# Mutating a helical minibinder against bacterial D-ribose pyranase

The starting design was a 72-residue minibinder that laid two helices and their connecting loop across a mostly loop-built surface of bacterial D-ribose pyranase. All structures and binding outcomes here were predicted by computer, and none came from an assay.

Target sequence: MLKSIDPILTPDLLWLLASMGHGDDLVFVDANHPATRIAQSTHSQRLIQLPGISMETAIRAIMSVYPLDDFDPDPVRVMMPVDDPERVPDVQRAVLAEIERAAGRSVTPGKLARPDFYRAAAAGFGVVQVGDSRGYGCFLIRKGVIS

Starting design: MTAKEKRRKKLKKRLRRLRKRAEKLKFKIWKRRKAEGYGAPADPKTKRIYAKQGRTKNKIYAVDDQLEALDQ

Structure prediction before any mutation:
Amino acid sequence: MLKSIDPILTPDLLWLLASMGHGDDLVFVDANHPATRIAQSTHSQRLIQLPGISMETAIRAIMSVYPLDDFDPDPVRVMMPVDDPERVPDVQRAVLAEIERAAGRSVTPGKLARPDFYRAAAAGFGVVQVGDSRGYGCFLIRKGVIS
Amino acid sequence: MTAKEKRRKKLKKRLRRLRKRAEKLKFKIWKRRKAEGYGAPADPKTKRIYAKQGRTKNKIYAVDDQLEALDQ
């Protein structure tokens, strides 16, 4: 436990976040994602599992230390629902609200079809999987610089 | 076409227009941020565009809620 650091940010999770470079993507996904397989393809090959909490709770903790990229037009990318690509899943609204609050600005996420999301996730730095059962909690979150 | 199907089609058309507007605002912000410099504070004009993007996003959510209600 560290002063001023959310206890959700375990040593392994802090290591992952700190090891990411500017422009690397964090793969942030719900319980339904094939996180173990995808993590093996990532640069760090790290999978951090956060059971028993919501994605809102997890992302709030992460964003308390993790700077959002300000260079790329799509620093946040999400998976489109297969049945209705234009629908915005409740978990996506909730997580985006937390990211926006931490970043102090609105964010319009880039949208990826399922195969494109898996491909981009495999190219990411590492995977955080949250024990949240809501579908389409699937995000790529690009690290910025600390100011 | 049923009244429900007509309403869904109208809402989907509005949603596509709002998303197109949101993408234009995203690109406009990106160009301004690039010119302002990476990490620099956003100037007042850029902040106003962020606000318009936020309002557009809220309208998108409202349309999405109306579409969801049609499925109940």

On binder helix 1, K12, K26 and R33 formed salt bridges with target D84, D74 and D70, respectively. Binder L15 and R19 met target E86, while binder W30 lay against target P73. On helix 2, Y50 and Q53 followed the target's R105 to T108 stretch, and binder Y61, D64 and D65 gathered around target V88 and R93.

## 1. D43S, Q53E and D64N

Status of D43S, Q53E and D64N: predicted affinity improved over the starting design. Binder E53 hydrogen-bonded to both the side chain and backbone of target T108. Binder N64 kept the aspartate's hydrogen bond to the target V88 backbone but gave up its salt bridge to R93. Loop position 43 made no lasting contact either way. No single mutation could take the credit, and all three went into the working design.

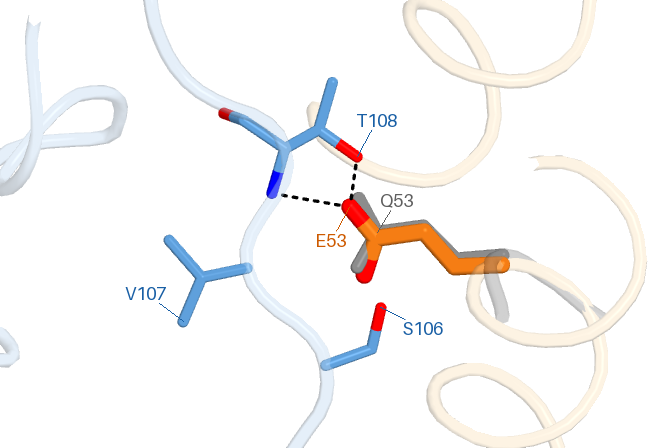
Q53E beside target S106, V107 and T108, with the old side chain gray, the new one orange and target residues blue. Throughout, dashed lines are the polar contacts of just the one model drawn; only those that persist from model to model count as bonds in the text.

## 2. N64Y

The way I see it, N64Y was a predicted loss for binding. Tyrosine rested against target R87 and V88 but dropped the hydrogen bond to the V88 backbone, and binder K12 lost its bridge to target D84. The extra bulk apparently could not replace a well-placed polar group, so N64 stayed.

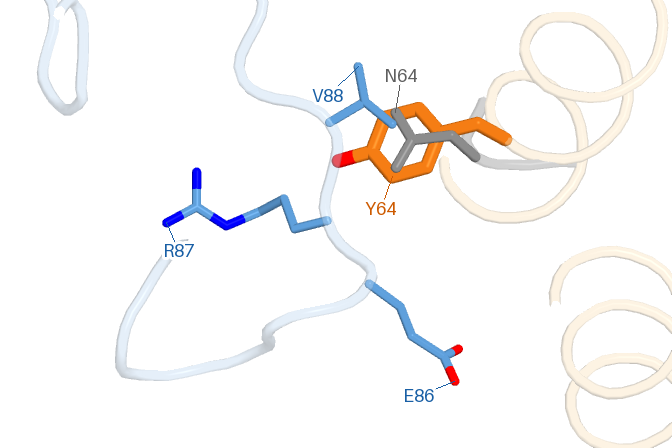
N64Y with target E86, R87 and V88.

## 3. E53R, N58K and N64L

Binding-wise, the E53R, N58K and N64L variant was predicted to be severely impaired, and it was dropped. No reliable pose emerged. Position 58 had made no stable contact, so I suspect the charge reversal beside target T108 or the lost amide beside target V88, though neither was isolated.

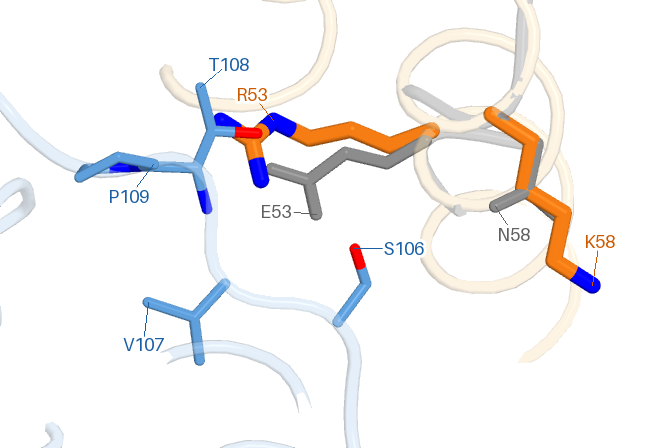
E53R and N58K overlaid on the earlier pose, with target S106 through P109.

## 4. I49L

Status of I49L: computed affinity rose above that of the working design. Neither side chain at this helix 2 position consistently touched the target. A salt bridge appeared elsewhere, between binder R16 and target E86, but local contacts did not explain the gain. L49 was carried forward.

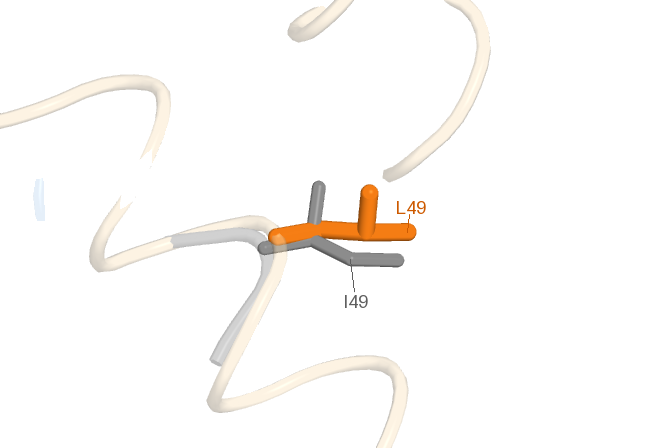
I49L, with no target residue near enough to draw.

## 5. K26I

I read K26I as a large loss for predicted binding. On helix 1, lysine had paired with target D74 and hydrogen-bonded to the T108 backbone. An isoleucine side chain can do neither, which may be why the binder could not be placed with confidence. K26 stayed.

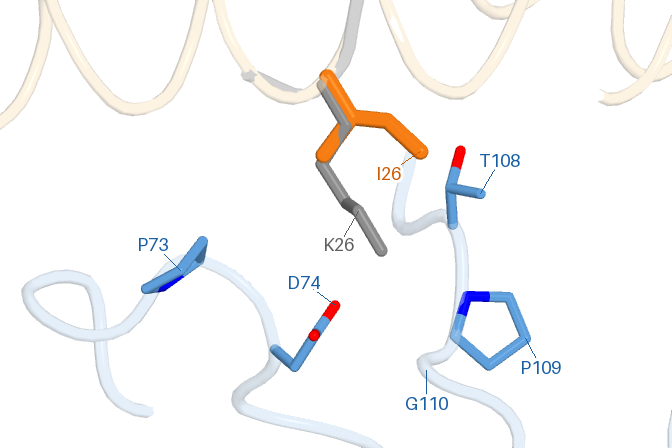
K26I overlaid on the earlier pose, with target P73, D74 and T108 through G110.

## 6. R19Q

Binding-wise, the R19Q variant was predicted to be improved. Arginine on helix 1 had hydrogen-bonded to the target E86 backbone while holding its positive charge near target K111. Glutamine kept that bond and nestled against E86, so relief of repulsion probably explained the gain. Although binder R16 lost its bridge to target E86, Q19 joined the working design.

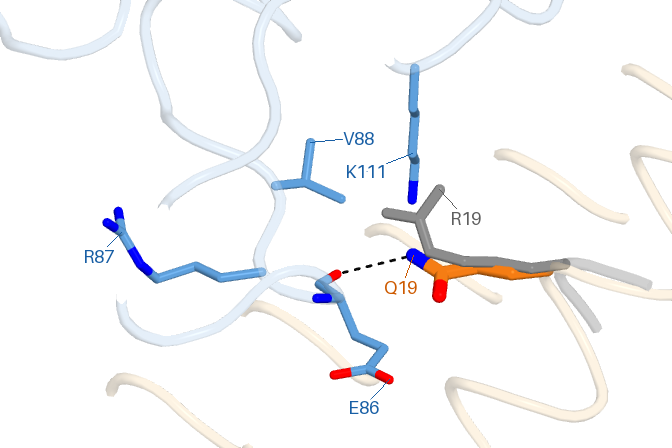
R19Q with target E86, R87, V88 and K111.

## 7. F27A

Status of F27A: modelled affinity stayed about level with the working design. Removing this helix 1 ring cost its contact with target P73. Binder W30 also exchanged its hydrogen bond to the target F71 backbone for contact with D72. The ring seemed dispensable, but the mutation was not adopted.

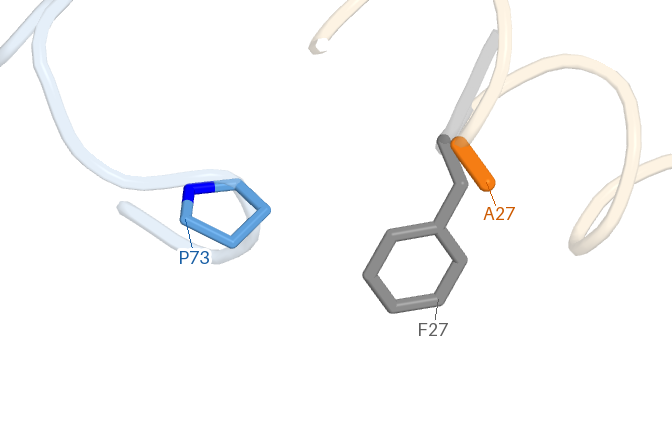
F27A beside target P73.

## 8. K26L

To my eye, K26L was a major predicted loss for binding. Lysine had bridged to target D74 and leaned on T108, whereas leucine gave no trustworthy pose. With both leucine and isoleucine faring badly, the missing charge looked a likelier cause than side-chain branching. K26 was kept.

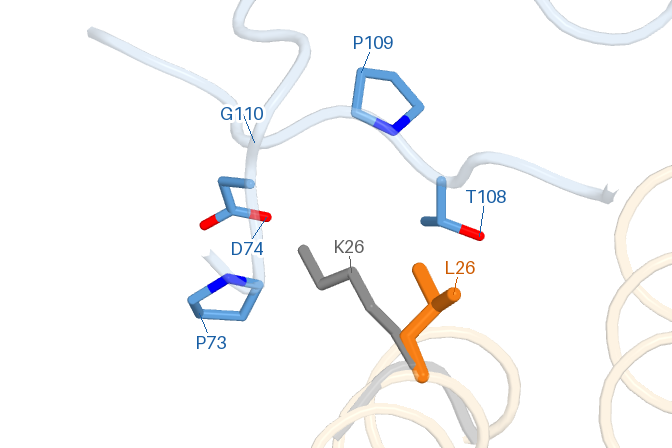
K26L overlaid on the earlier pose, with target P73, D74 and T108 through G110.

## 9. E53D

For predicted binding, the E53D variant was far worse. Glutamate on helix 2 had hydrogen-bonded to target S106 and T108, but aspartate held no stable contact, and the pose shifted. The charge was identical and the side chain just one methylene shorter, which pointed to reach as the problem. E53 stayed.

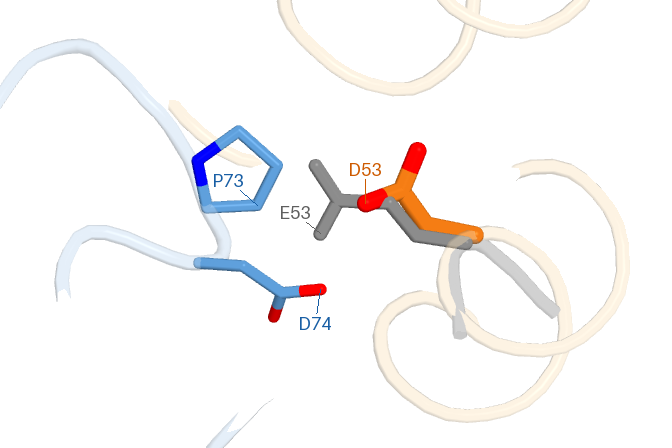
E53D with target P73 and D74, the old binder overlaid on the new pose.

## 10. K12R, Q19K and A22I

Status of K12R, Q19K and A22I: predicted affinity fell sharply versus the working design. On helix 1, R12 lost the lysine's bridges to target D84 and E86. Binder K19 paired with target E86 but put positive charge back near K111, and binder I22 pressed more fully against target T108 than alanine had. The lost bridges or renewed repulsion could have been responsible, and the set was discarded.

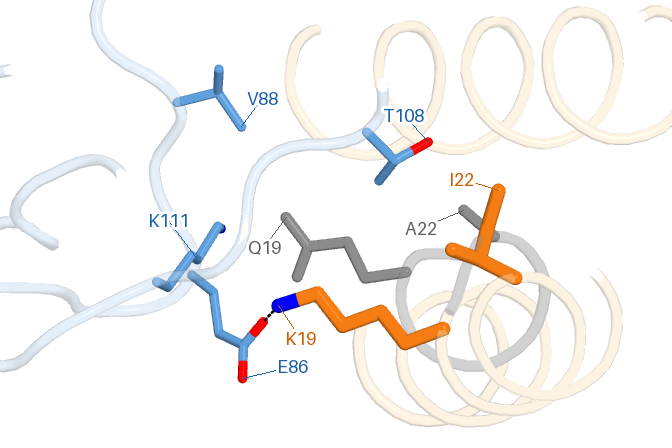
Q19K and A22I with target E86, V88, T108 and K111.

## 11. L15K

The way I see it, L15K was a heavy loss for modelled binding. Lysine kept leucine's contact with target E86 and added a hydrogen bond to its backbone. However, binder K12 lost its bridges to target D84 and E86, even as binder R16 gained one to E86. Another cation on this stretch of helix 1 may have upset the existing pairings, so L15 remained.

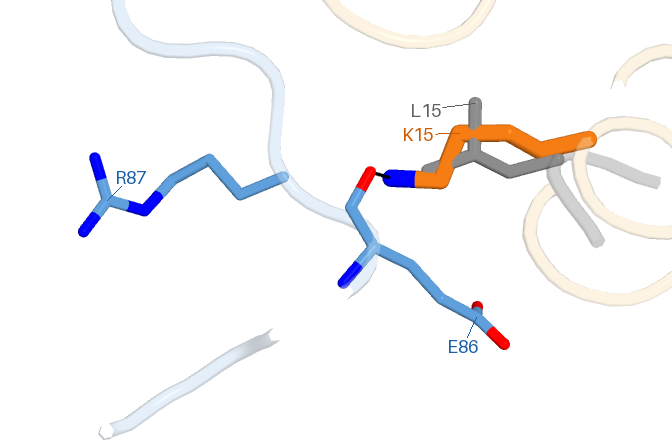
L15K beside target E86 and R87.

## 12. E68N

Binding-wise, the E68N variant was essentially unchanged in the prediction. Glutamate on helix 2 had sat near the like charge of target D90, while asparagine only grazed target R87 and D90. That repulsion apparently cost little, and E68 stayed.

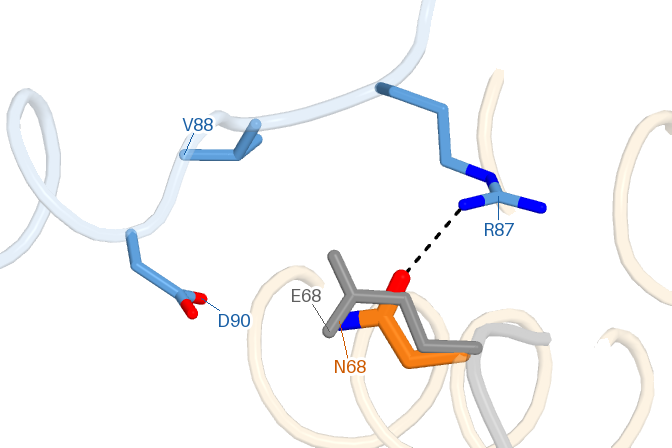
E68N with target R87, V88 and D90.

## 13. K10R, K24R and K31R

Status of K10R, K24R and K31R: expected affinity was roughly retained. These helix 1 positions kept their charge and had no persistent target contact before or after. Binder R33 gained packing against target D70 without evident benefit, and the lysines were kept.

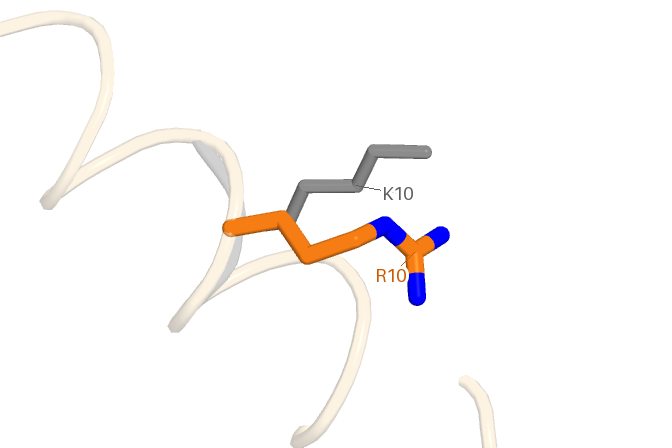
K10R, with no target residue close enough to show.

## 14. Y38I

I would call Y38I a non-event for predicted binding. Isoleucine in the binder's loop lay against target D70 and F71, as tyrosine had, suggesting that this contact did not need an aromatic ring. The working design kept Y38.

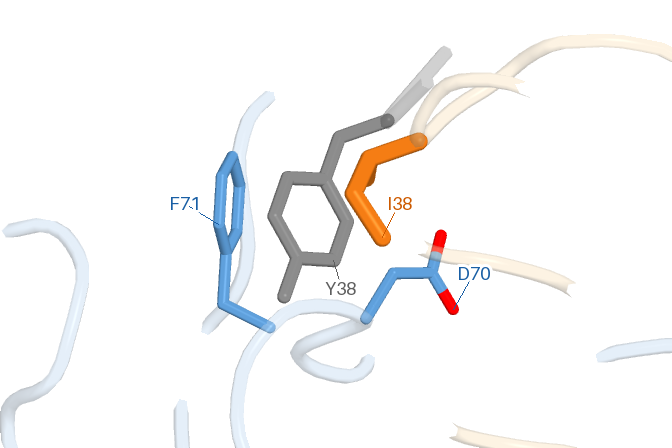
Y38I beside target D70 and F71.

## 15. R16Y, Y61G and E68L

In computed binding, the R16Y, Y61G and E68L variant was badly impaired, and it was set aside. It gave no dependable pose. Glycine removed the ring that had covered target V88 and R93, and it also tends to destabilize helices. That made Y61G my main suspect, but binder R16 had touched target E86 too, and the effects could not be separated.

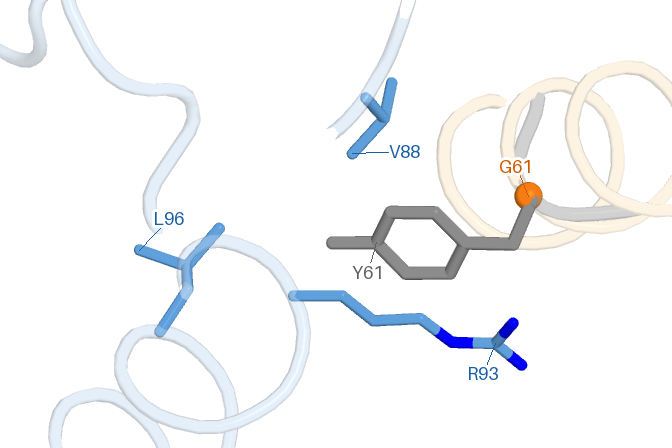
Y61G overlaid on the earlier pose, with target V88, R93 and L96.

## 16. Q19F, Y38F and E68W

Status of Q19F, Y38F and E68W: predicted affinity was greatly diminished. The binder took a different pose, with position 19 moving from target E86 to F71, and position 38 from target D70 and F71 to A97, E100 and R101. Binder W68 found no regular partner. Losing the Q19 hydrogen bond may have contributed, and none of the mutations was kept.

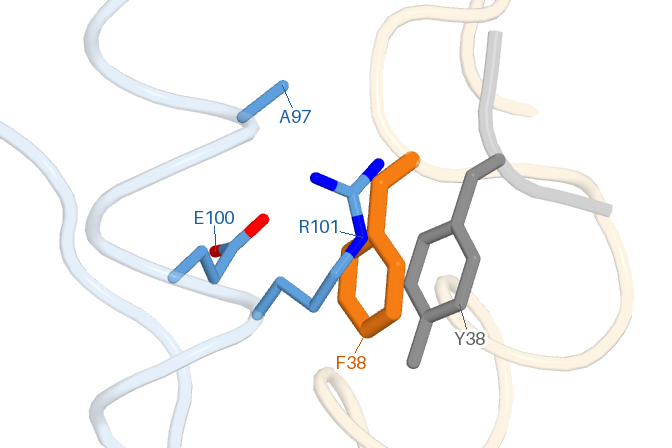
Y38F with target A97, E100 and R101, the old binder overlaid on the new pose.

## 17. K57L

As I see it, K57L made little difference to predicted binding. On helix 2, lysine had bridged to target E100 and hydrogen-bonded to S106 and the V107 backbone, whereas leucine only touched target T108. A new hydrogen bond from the binder's Y50 backbone to target S106 may have compensated. K57 stayed.

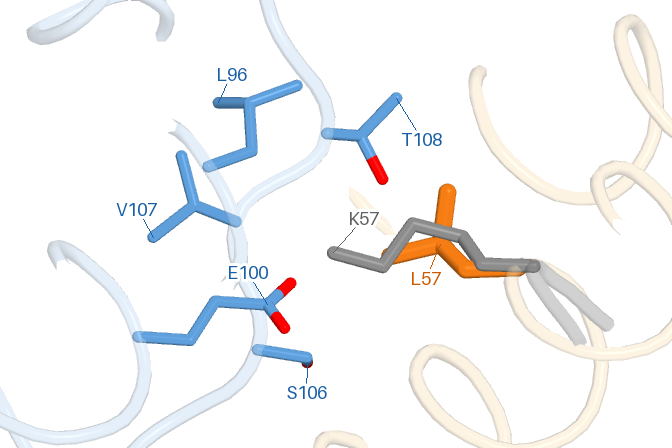
K57L with target L96, E100 and S106 through T108.

## 18. K57Q

Binding-wise, the K57Q variant was predicted to be about the same. Glutamine replaced lysine's contacts with a hydrogen bond to target T108, and the binder's Y50 backbone again bonded to target S106. As with leucine, the bridge to target E100 appeared optional. The mutation was not carried forward.

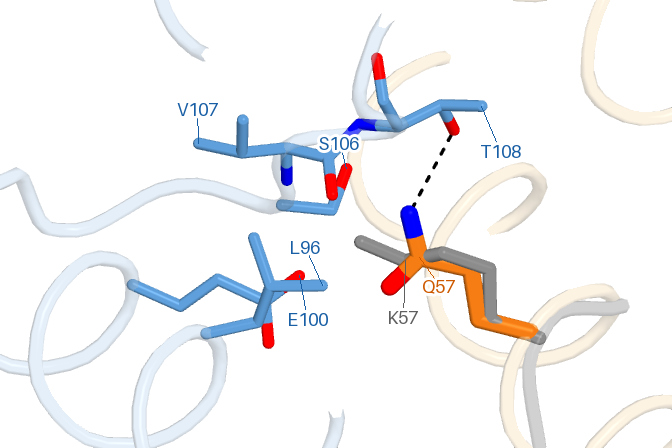
K57Q with target L96, E100 and S106 through T108.

## What this target wants from a binder

The best design overall was design 6, which carried R19Q, D43S, I49L, Q53E and D64N. It was predicted to bind far better than the start, with a confidently modelled interface.

Final design: MTAKEKRRKKLKKRLRRLQKRAEKLKFKIWKRRKAEGYGAPASPKTKRLYAKEGRTKNKIYAVNDQLEALDQ

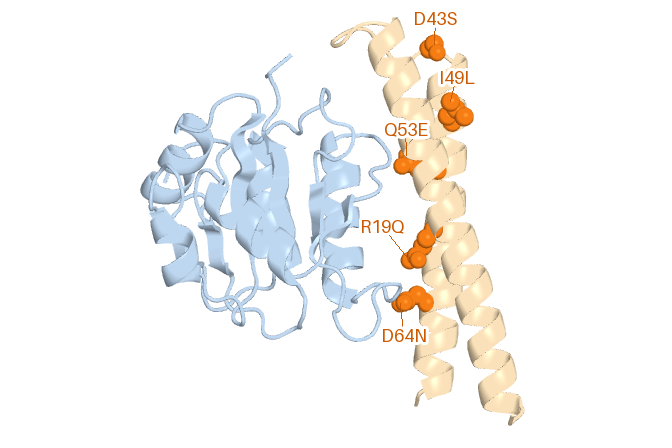
The final complex, with the target pale blue, the binder pale orange and side chains that differ from the start as orange spheres.

On binder helix 1, the predictions favored lysine at 26 for target D74, leucine at 15 against target E86, and a neutral hydrogen-bonding residue at 19 near target K111. On helix 2, they favored glutamate at 53, long enough to reach target S106 and T108, and a small polar residue at 64 for the target V88 backbone. Leucine at 49 helped for no clear reason. Binder K12, W30, R33, Y50, Y61 and D65 also supplied salt bridges or aromatic packing, though none was mutated alone.

Binder positions 27, 38, 57 and 68 tolerated the single mutations tried. The predictions argued against hydrophobic residues at 26, a shorter acid at 53, a bulky ring at 64, and positive charge at 15 or 19, even with the target's acidic E86 close by.